# Reading a nanobody interface, mutation by mutation

The surface this nanobody covers takes in a helix, a neighboring strand and the loop that follows it, and mixes hydrophobic with charged side chains. It belongs to a response regulator transcription factor from Sphingobacteriales, possibly shown here as a single domain. All structures and binding outcomes below come from computation, not experiment.

Target: MVKRILIIEDDPGILELLYFIFETEGYKVDGFLKGKSAADITLLKPDLIILDIRIEGFAQTGDQICADLKAIIPPYNTPVLLLSAEKNLSQLAAACFSDSFLAKPFDLNTLLKRVSELAA

Starting nanobody: QVQLVESGGGLVQTGGSLRLSCAASGRTSDILETGWFRQAPGKEREFVSSITRLLGRTFYANSVKGRFTISRDNAKNTVYLQMNSLKAEDTAVYYCAAATRFPRDRDAPENYAYWGQGTQVTVSS

Predicted starting complex, target first:
Amino acid sequence: MVKRILIIEDDPGILELLYFIFETEGYKVDGFLKGKSAADITLLKPDLIILDIRIEGFAQTGDQICADLKAIIPPYNTPVLLLSAEKNLSQLAAACFSDSFLAKPFDLNTLLKRVSELAA
Amino acid sequence: QVQLVESGGGLVQTGGSLRLSCAASGRTSDILETGWFRQAPGKEREFVSSITRLLGRTFYANSVKGRFTISRDNAKNTVYLQMNSLKAEDTAVYYCAAATRFPRDRDAPENYAYWGQGTQVTVSS
């Protein structure tokens, strides 16, 4: 079964790199420069969600979107990884109940390992 | 928004070559991938080729692999389709299309936000 990753990342260079890397690893990827609400994300039925915290031009930050995903009733179980340069990333991740987080700049092998464990 | 203008279509003999151009203007920084589709009379638009904006990864439909080459000139915001060894089956209106996201299915027309007006390519014997 091919796993599906949804990525919201407003840096086009990082987004294209992630799209290439995860496709090479056998994932199907939807990559967005612009933010999407929790409701819109669920409609795409991803197996893993990767969110930047700062999303230019969108009303919510990635941690706020994550909090909305985690508040869905009945529970929405798709894991969320926060990928961000924010100094308080670990605190934001804890507050929104993300499944994992990784700071930018990131090690590519660390990211791939984290994603494979979350998407398993 | 984004405007796409195709040029370079025309009439050519079987075995010949044409180069199509797609010039983008407006908010071109929103473009992540640019591609070519074609539509023959009575048929649906079909994917031909695409190229990603930053890494320049290229993709081709099986029917054109080895004959067509997509390329990009970032300074001119222009994407090119070099079409060699043309066949009668290549006759179609060719459309440039731009995606503002990376879709699961790059060969689906609904995943492209902007479209040019099209340029006719006619291959005769």

Residues are numbered sequentially along each chain, with no antibody scheme. Mutations are always in the binder, and each candidate is compared with the parent, the best design up to that point.

## 1. T52E + P103Q

Binder T52 in CDR2 hydrogen-bonds to target E16, and the backbone of P103 in CDR3 bonds to target Y19. What happens when both change?

Prediction: The candidate scores far below the parent and is dropped. No reliable complex emerges. Glutamate may repel E16, and losing proline may loosen the loop.

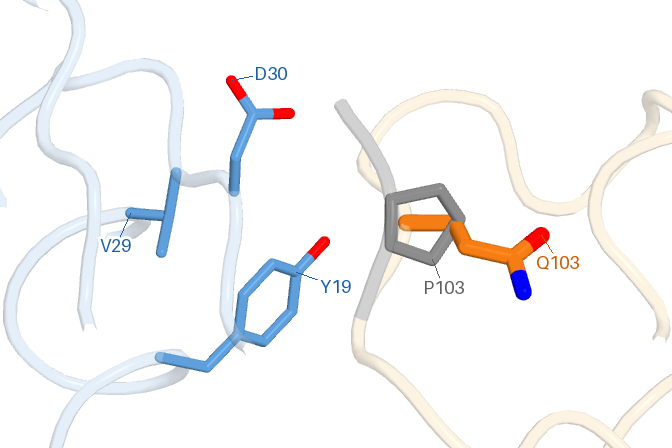
P103Q near target Y19, V29 and D30, with the old side chain gray, the new one orange and target residues blue. These views use one predicted model apiece and draw its polar contacts as dashes; the description keeps to bonds found in a majority of the models.

## 2. R57K + F102W

R57 in CDR2 rests on target F20 and forms a salt bridge with E23. F102 nestles among target L15, E16, Y19 and G31, bonding backbone to backbone with G31. How do similar side chains fare?

Prediction: The calculation strongly disfavors the pair, so the parent stays. The binder's placement is uncertain. Tryptophan may be too bulky, or lysine may not reproduce arginine's flat, charged tip.

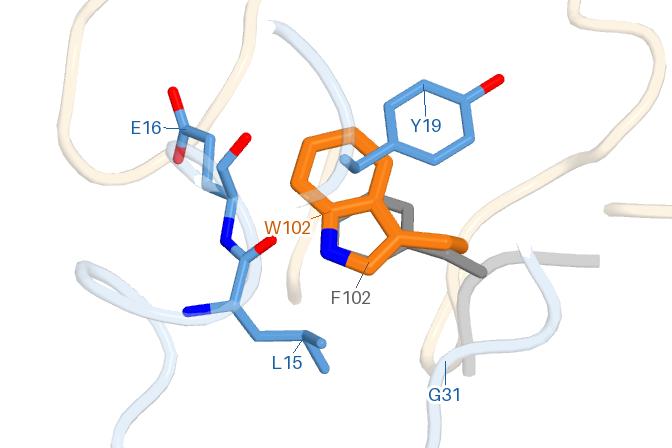
F102W with target L15, E16, Y19 and G31.

## 3. T52N + R101K

T52 bonds to target E16, while R101 in CDR3 pairs with target D30 and leans on F32. Is keeping polarity and charge enough?

Prediction: This candidate badly underperforms in silico and is discarded. With no dependable model, altered hydrogen-bond geometry is only a guess.

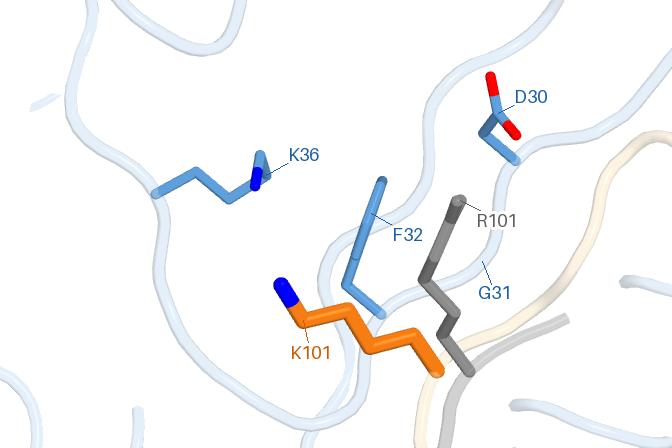
R101K, overlaid on the parent's pose, near target D30, G31 and F32.

## 4. L32N + R57K

L32 in CDR1 lies against target L33, and R57 meets target F20 and E23. What do asparagine and lysine do here?

Prediction: They score well below the parent and are not kept. No clear binding mode appears. Asparagine plausibly makes a poor partner for leucine, though R57K may contribute.

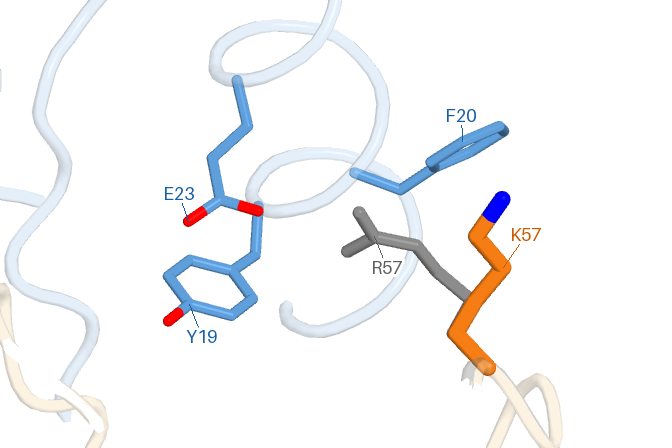
R57K, overlaid on the parent's pose, near target Y19, F20 and E23.

## 5. L32Y + R53K

L32 touches target L33, whereas R53 in CDR2 only grazes target P12 and E16. How does this pair compare?

Prediction: It is heavily disfavored by the calculation, leaving the parent in place. The docking is unresolved. Tyrosine may crowd the leucine's site, but its effect is not isolated.

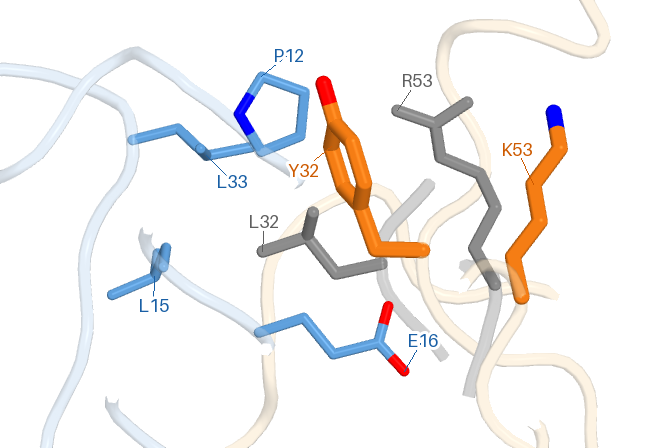
L32Y + R53K with target P12, L15, E16 and L33.

## 6. T52I + R101P

T52 bonds to target E16, and R101 engages target D30 and F32. What if both become nonpolar?

Prediction: The result falls far below the parent and is set aside. No trustworthy complex forms. Isoleucine lacks threonine's hydroxyl, and proline may distort CDR3.

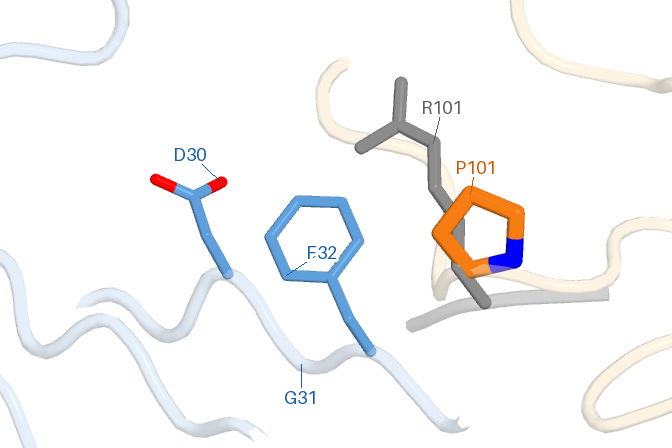
R101P near target D30, G31 and F32.

## 7. D30G + R104P

Binder D30 in CDR1 brushes target K34. R104 in CDR3 contacts target R4, K28 and D30, forming a salt bridge and a backbone hydrogen bond with that aspartate. It also bonds to the target L44 backbone and shares R4's positive charge. What follows from shrinking both?

Prediction: The candidate outperforms in silico and becomes the parent. Binder G30 skims target L33, and P104 rests against target R4 and D30. Relieved repulsion or a stiffer loop may outweigh the lost bonds, although glycine could also help.

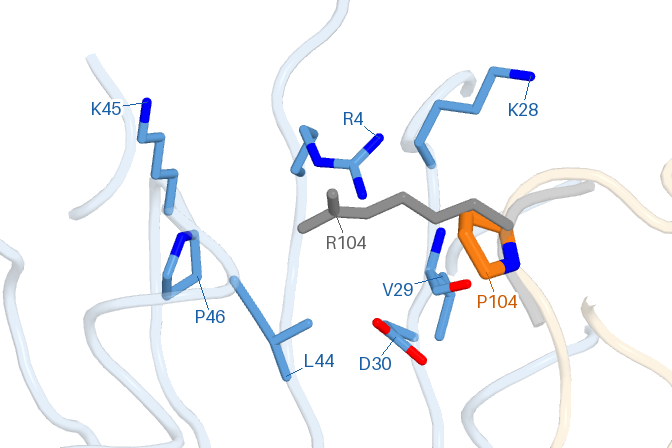
R104P near target R4, K28, V29, D30 and L44.

## 8. L55K + R57P

L55 in CDR2 lies against target E16 and F20, its backbone bonding to E16. R57 reaches target F20 and E23. Does it matter which position carries the charge?

Prediction: The calculation disfavors this pair by a wide margin, and neither mutation is kept. The complex is poorly defined. Proline cannot pair with E23, and lysine may suit the hydrophobic patch less well.

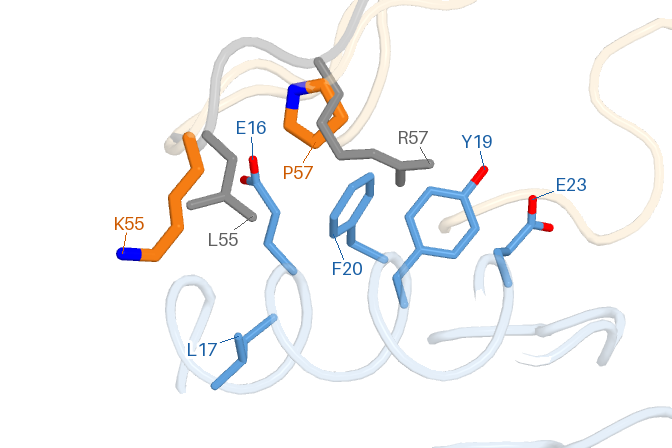
L55K + R57P with target E16, L17, Y19, F20 and E23.

## 9. L32Y + P103V

L32 meets target L33, and the P103 backbone bonds to target Y19. How do tyrosine and valine fare?

Prediction: They underperform sharply in silico, so the parent stands. Again no credible placement results. Both positions have featured in earlier steep drops, so either could be responsible.

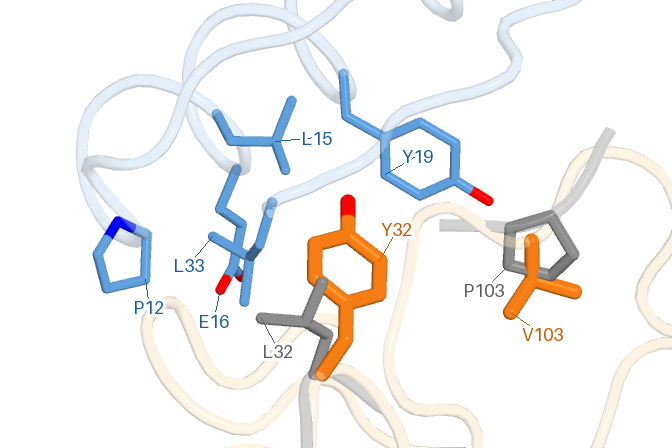
L32Y + P103V, overlaid on the parent's pose, near target L15, Y19 and L33.

## 10. L32Q + F59Y

L32 contacts target L33, while F59 in CDR2 lightly touches target E23. What does added polarity bring?

Prediction: The candidate scores far below the parent and is dropped. Q32 still reaches L33, and Y59 presses against E23 and hydrogen-bonds to it, but binder R57 loses its salt bridge there. Tyrosine may compete with arginine, and glutamine may be a poorer hydrophobic partner.

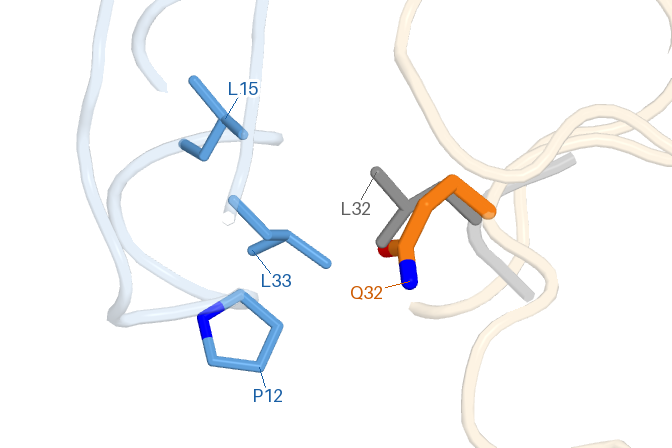
L32Q near target P12, L15 and L33.

## 11. T52N

T52 hydrogen-bonds to target E16. Can asparagine, as the only mutation, do the same job?

Prediction: It is disfavored by the calculation, and threonine stays. N52 only grazes target E16 and Y19, although binder L54 gains contact with E16. The lost hydrogen bond is the likely cost, suggesting that threonine's hydroxyl is well placed.

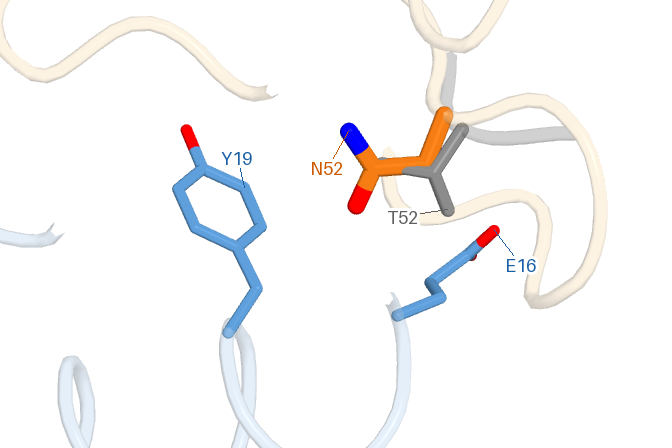
T52N with target E16 and Y19.

## 12. T100E

T100 in CDR3 has no lasting contact with the target. What does a negative charge do there?

Prediction: The mutation scores above the parent and is carried forward. E100 forms a salt bridge with target K34, and binder E33 gains a hydrogen bond to target Y19. Reaching a complementary charge without surrendering a contact probably explains the gain.

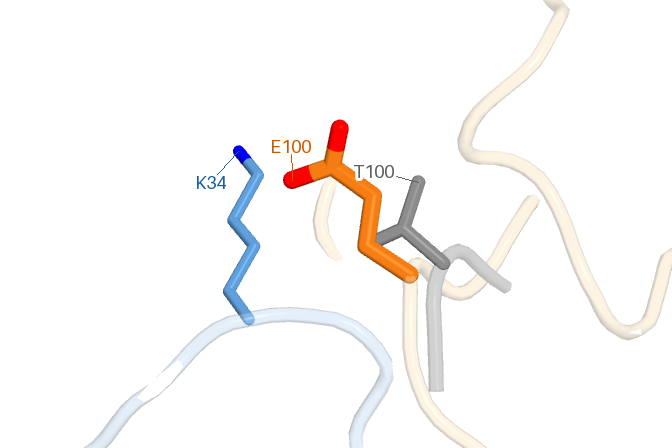
T100E with target K34.

## 13. S29G + L32R

In CDR1, S29 skims target L33 and L32 sits against it. How do glycine and arginine compare?

Prediction: The pair greatly underperforms in silico and is discarded. The model settles on no reliable arrangement. A charge beside L33 may be unwelcome, and glycine may loosen the loop.

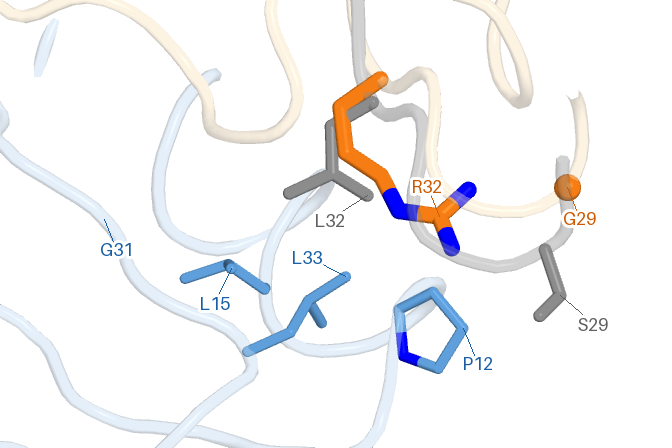
S29G + L32R near target P12, L15, G31 and L33.

## 14. L55F + R101Y

L55 contacts target E16 and F20, and R101 pairs with target D30 while touching F32. What happens with aromatic rings at both positions?

Prediction: The calculation favors the candidate, making it the parent. F55 keeps its backbone bond and contact with E16 and trades F20 for L17. Y101 stays against F32 without the salt bridge. Better hydrophobic packing may compensate, but neither ring can be credited alone.

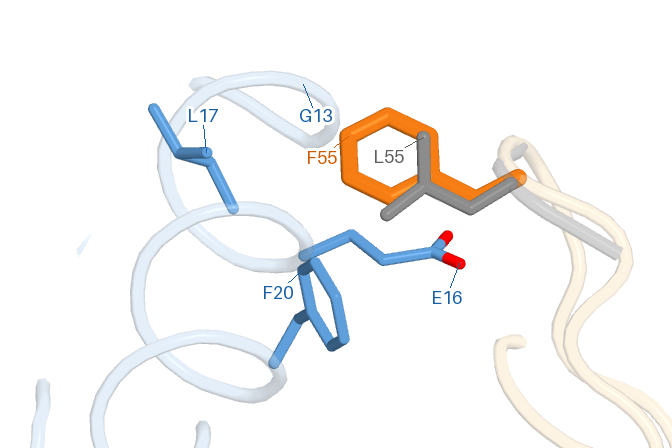
L55F with target G13, E16, L17 and F20.

## 15. T52H + P104Y

T52 bonds to target E16, and P104 rests on target D30. What do larger side chains do here?

Prediction: They score far below the parent and are not kept. H52 lies against target Y19 and loses the E16 bond. Y104 spreads over target R4, K28, V29 and D30, with backbone bonds to V29 and D30. Binder E33 loses its bond to Y19, and binder D105 its salt bridge with K28. The added contacts apparently cannot offset these losses.

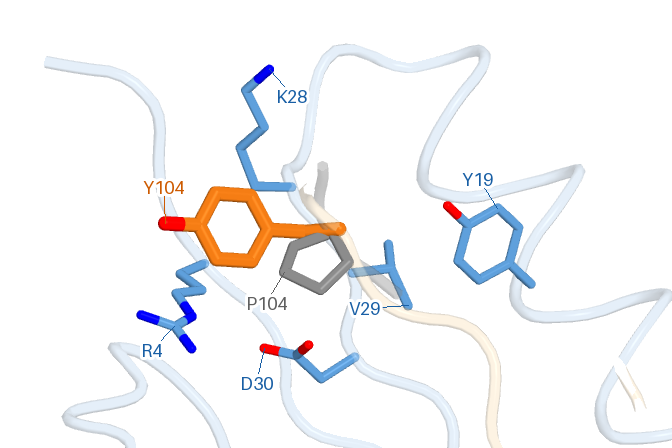
P104Y near target R4, Y19, K28, V29 and D30.

## 16. I31V + A99L

Neither I31 in CDR1 nor A99 in CDR3 makes steady contact with the target. Can changing them matter?

Prediction: The candidate outperforms its parent in silico, and both mutations are kept. Neither new residue engages the target. Binder T52 gains packing against target E16, while the E33 bond to target Y19 and the L54 backbone bond to E16 disappear. The contacts do not explain the gain, which may reflect a change in loop shape.

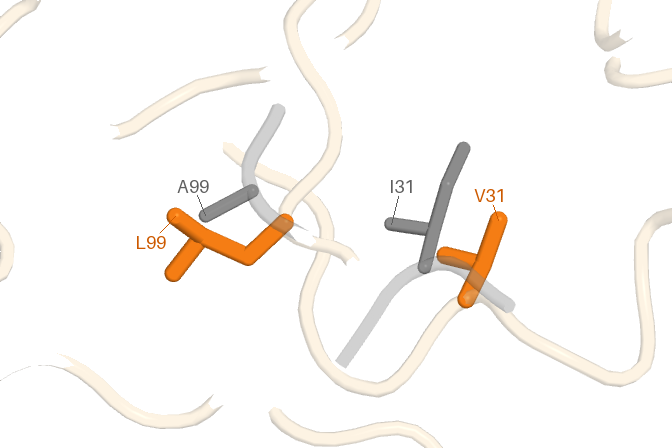
I31V + A99L, with no target residue close enough to draw.

## The best design

Candidate 16 carries D30G + I31V + L55F + A99L + T100E + R101Y + R104P. It scores far above the starting nanobody, with a confidently predicted interface.

Final nanobody: QVQLVESGGGLVQTGGSLRLSCAASGRTSGVLETGWFRQAPGKEREFVSSITRLFGRTFYANSVKGRFTISRDNAKNTVYLQMNSLKAEDTAVYYCAALEYFPPDRDAPENYAYWGQGTQVTVSS

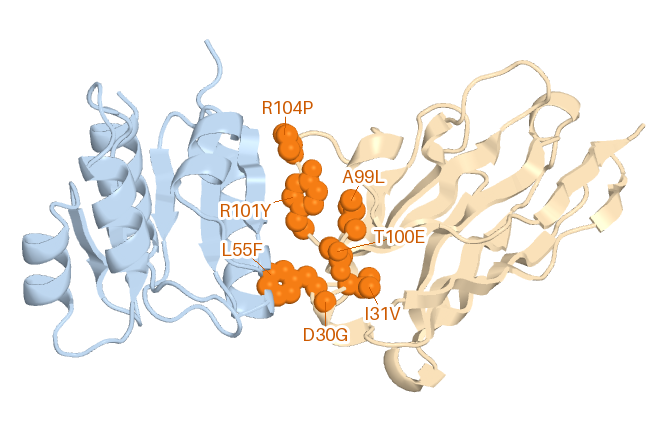
The final complex, with the target pale blue, the binder pale orange and side chains that differ from the start as orange spheres.

## What this target wants

Along the target helix, the predictions favor a small hydroxyl at binder 52 for E16, and arginine at 57 for F20 and E23. Hydrophobic L54 and F55 cover target P12 and L17. In CDR3, F102 fits against target L15, E16 and Y19 and bonds to the G31 backbone, while the P103 backbone bonds to Y19.

Along the strand and loop, they favor leucine at binder 32 against target L33, an aromatic ring at 101 against F32, and compact proline at 104 beside D105, which pairs with target K28. Glutamate at 100 helps when introduced, though its bridge to target K34 is not a steady contact in the final model.

The predictions argue against replacing T52 or disturbing the salt bridge from R57 to target E23. Every candidate that changes binder L32, R57, F102 or P103 also scores far lower, but always with a second mutation, so those individual preferences remain inferences.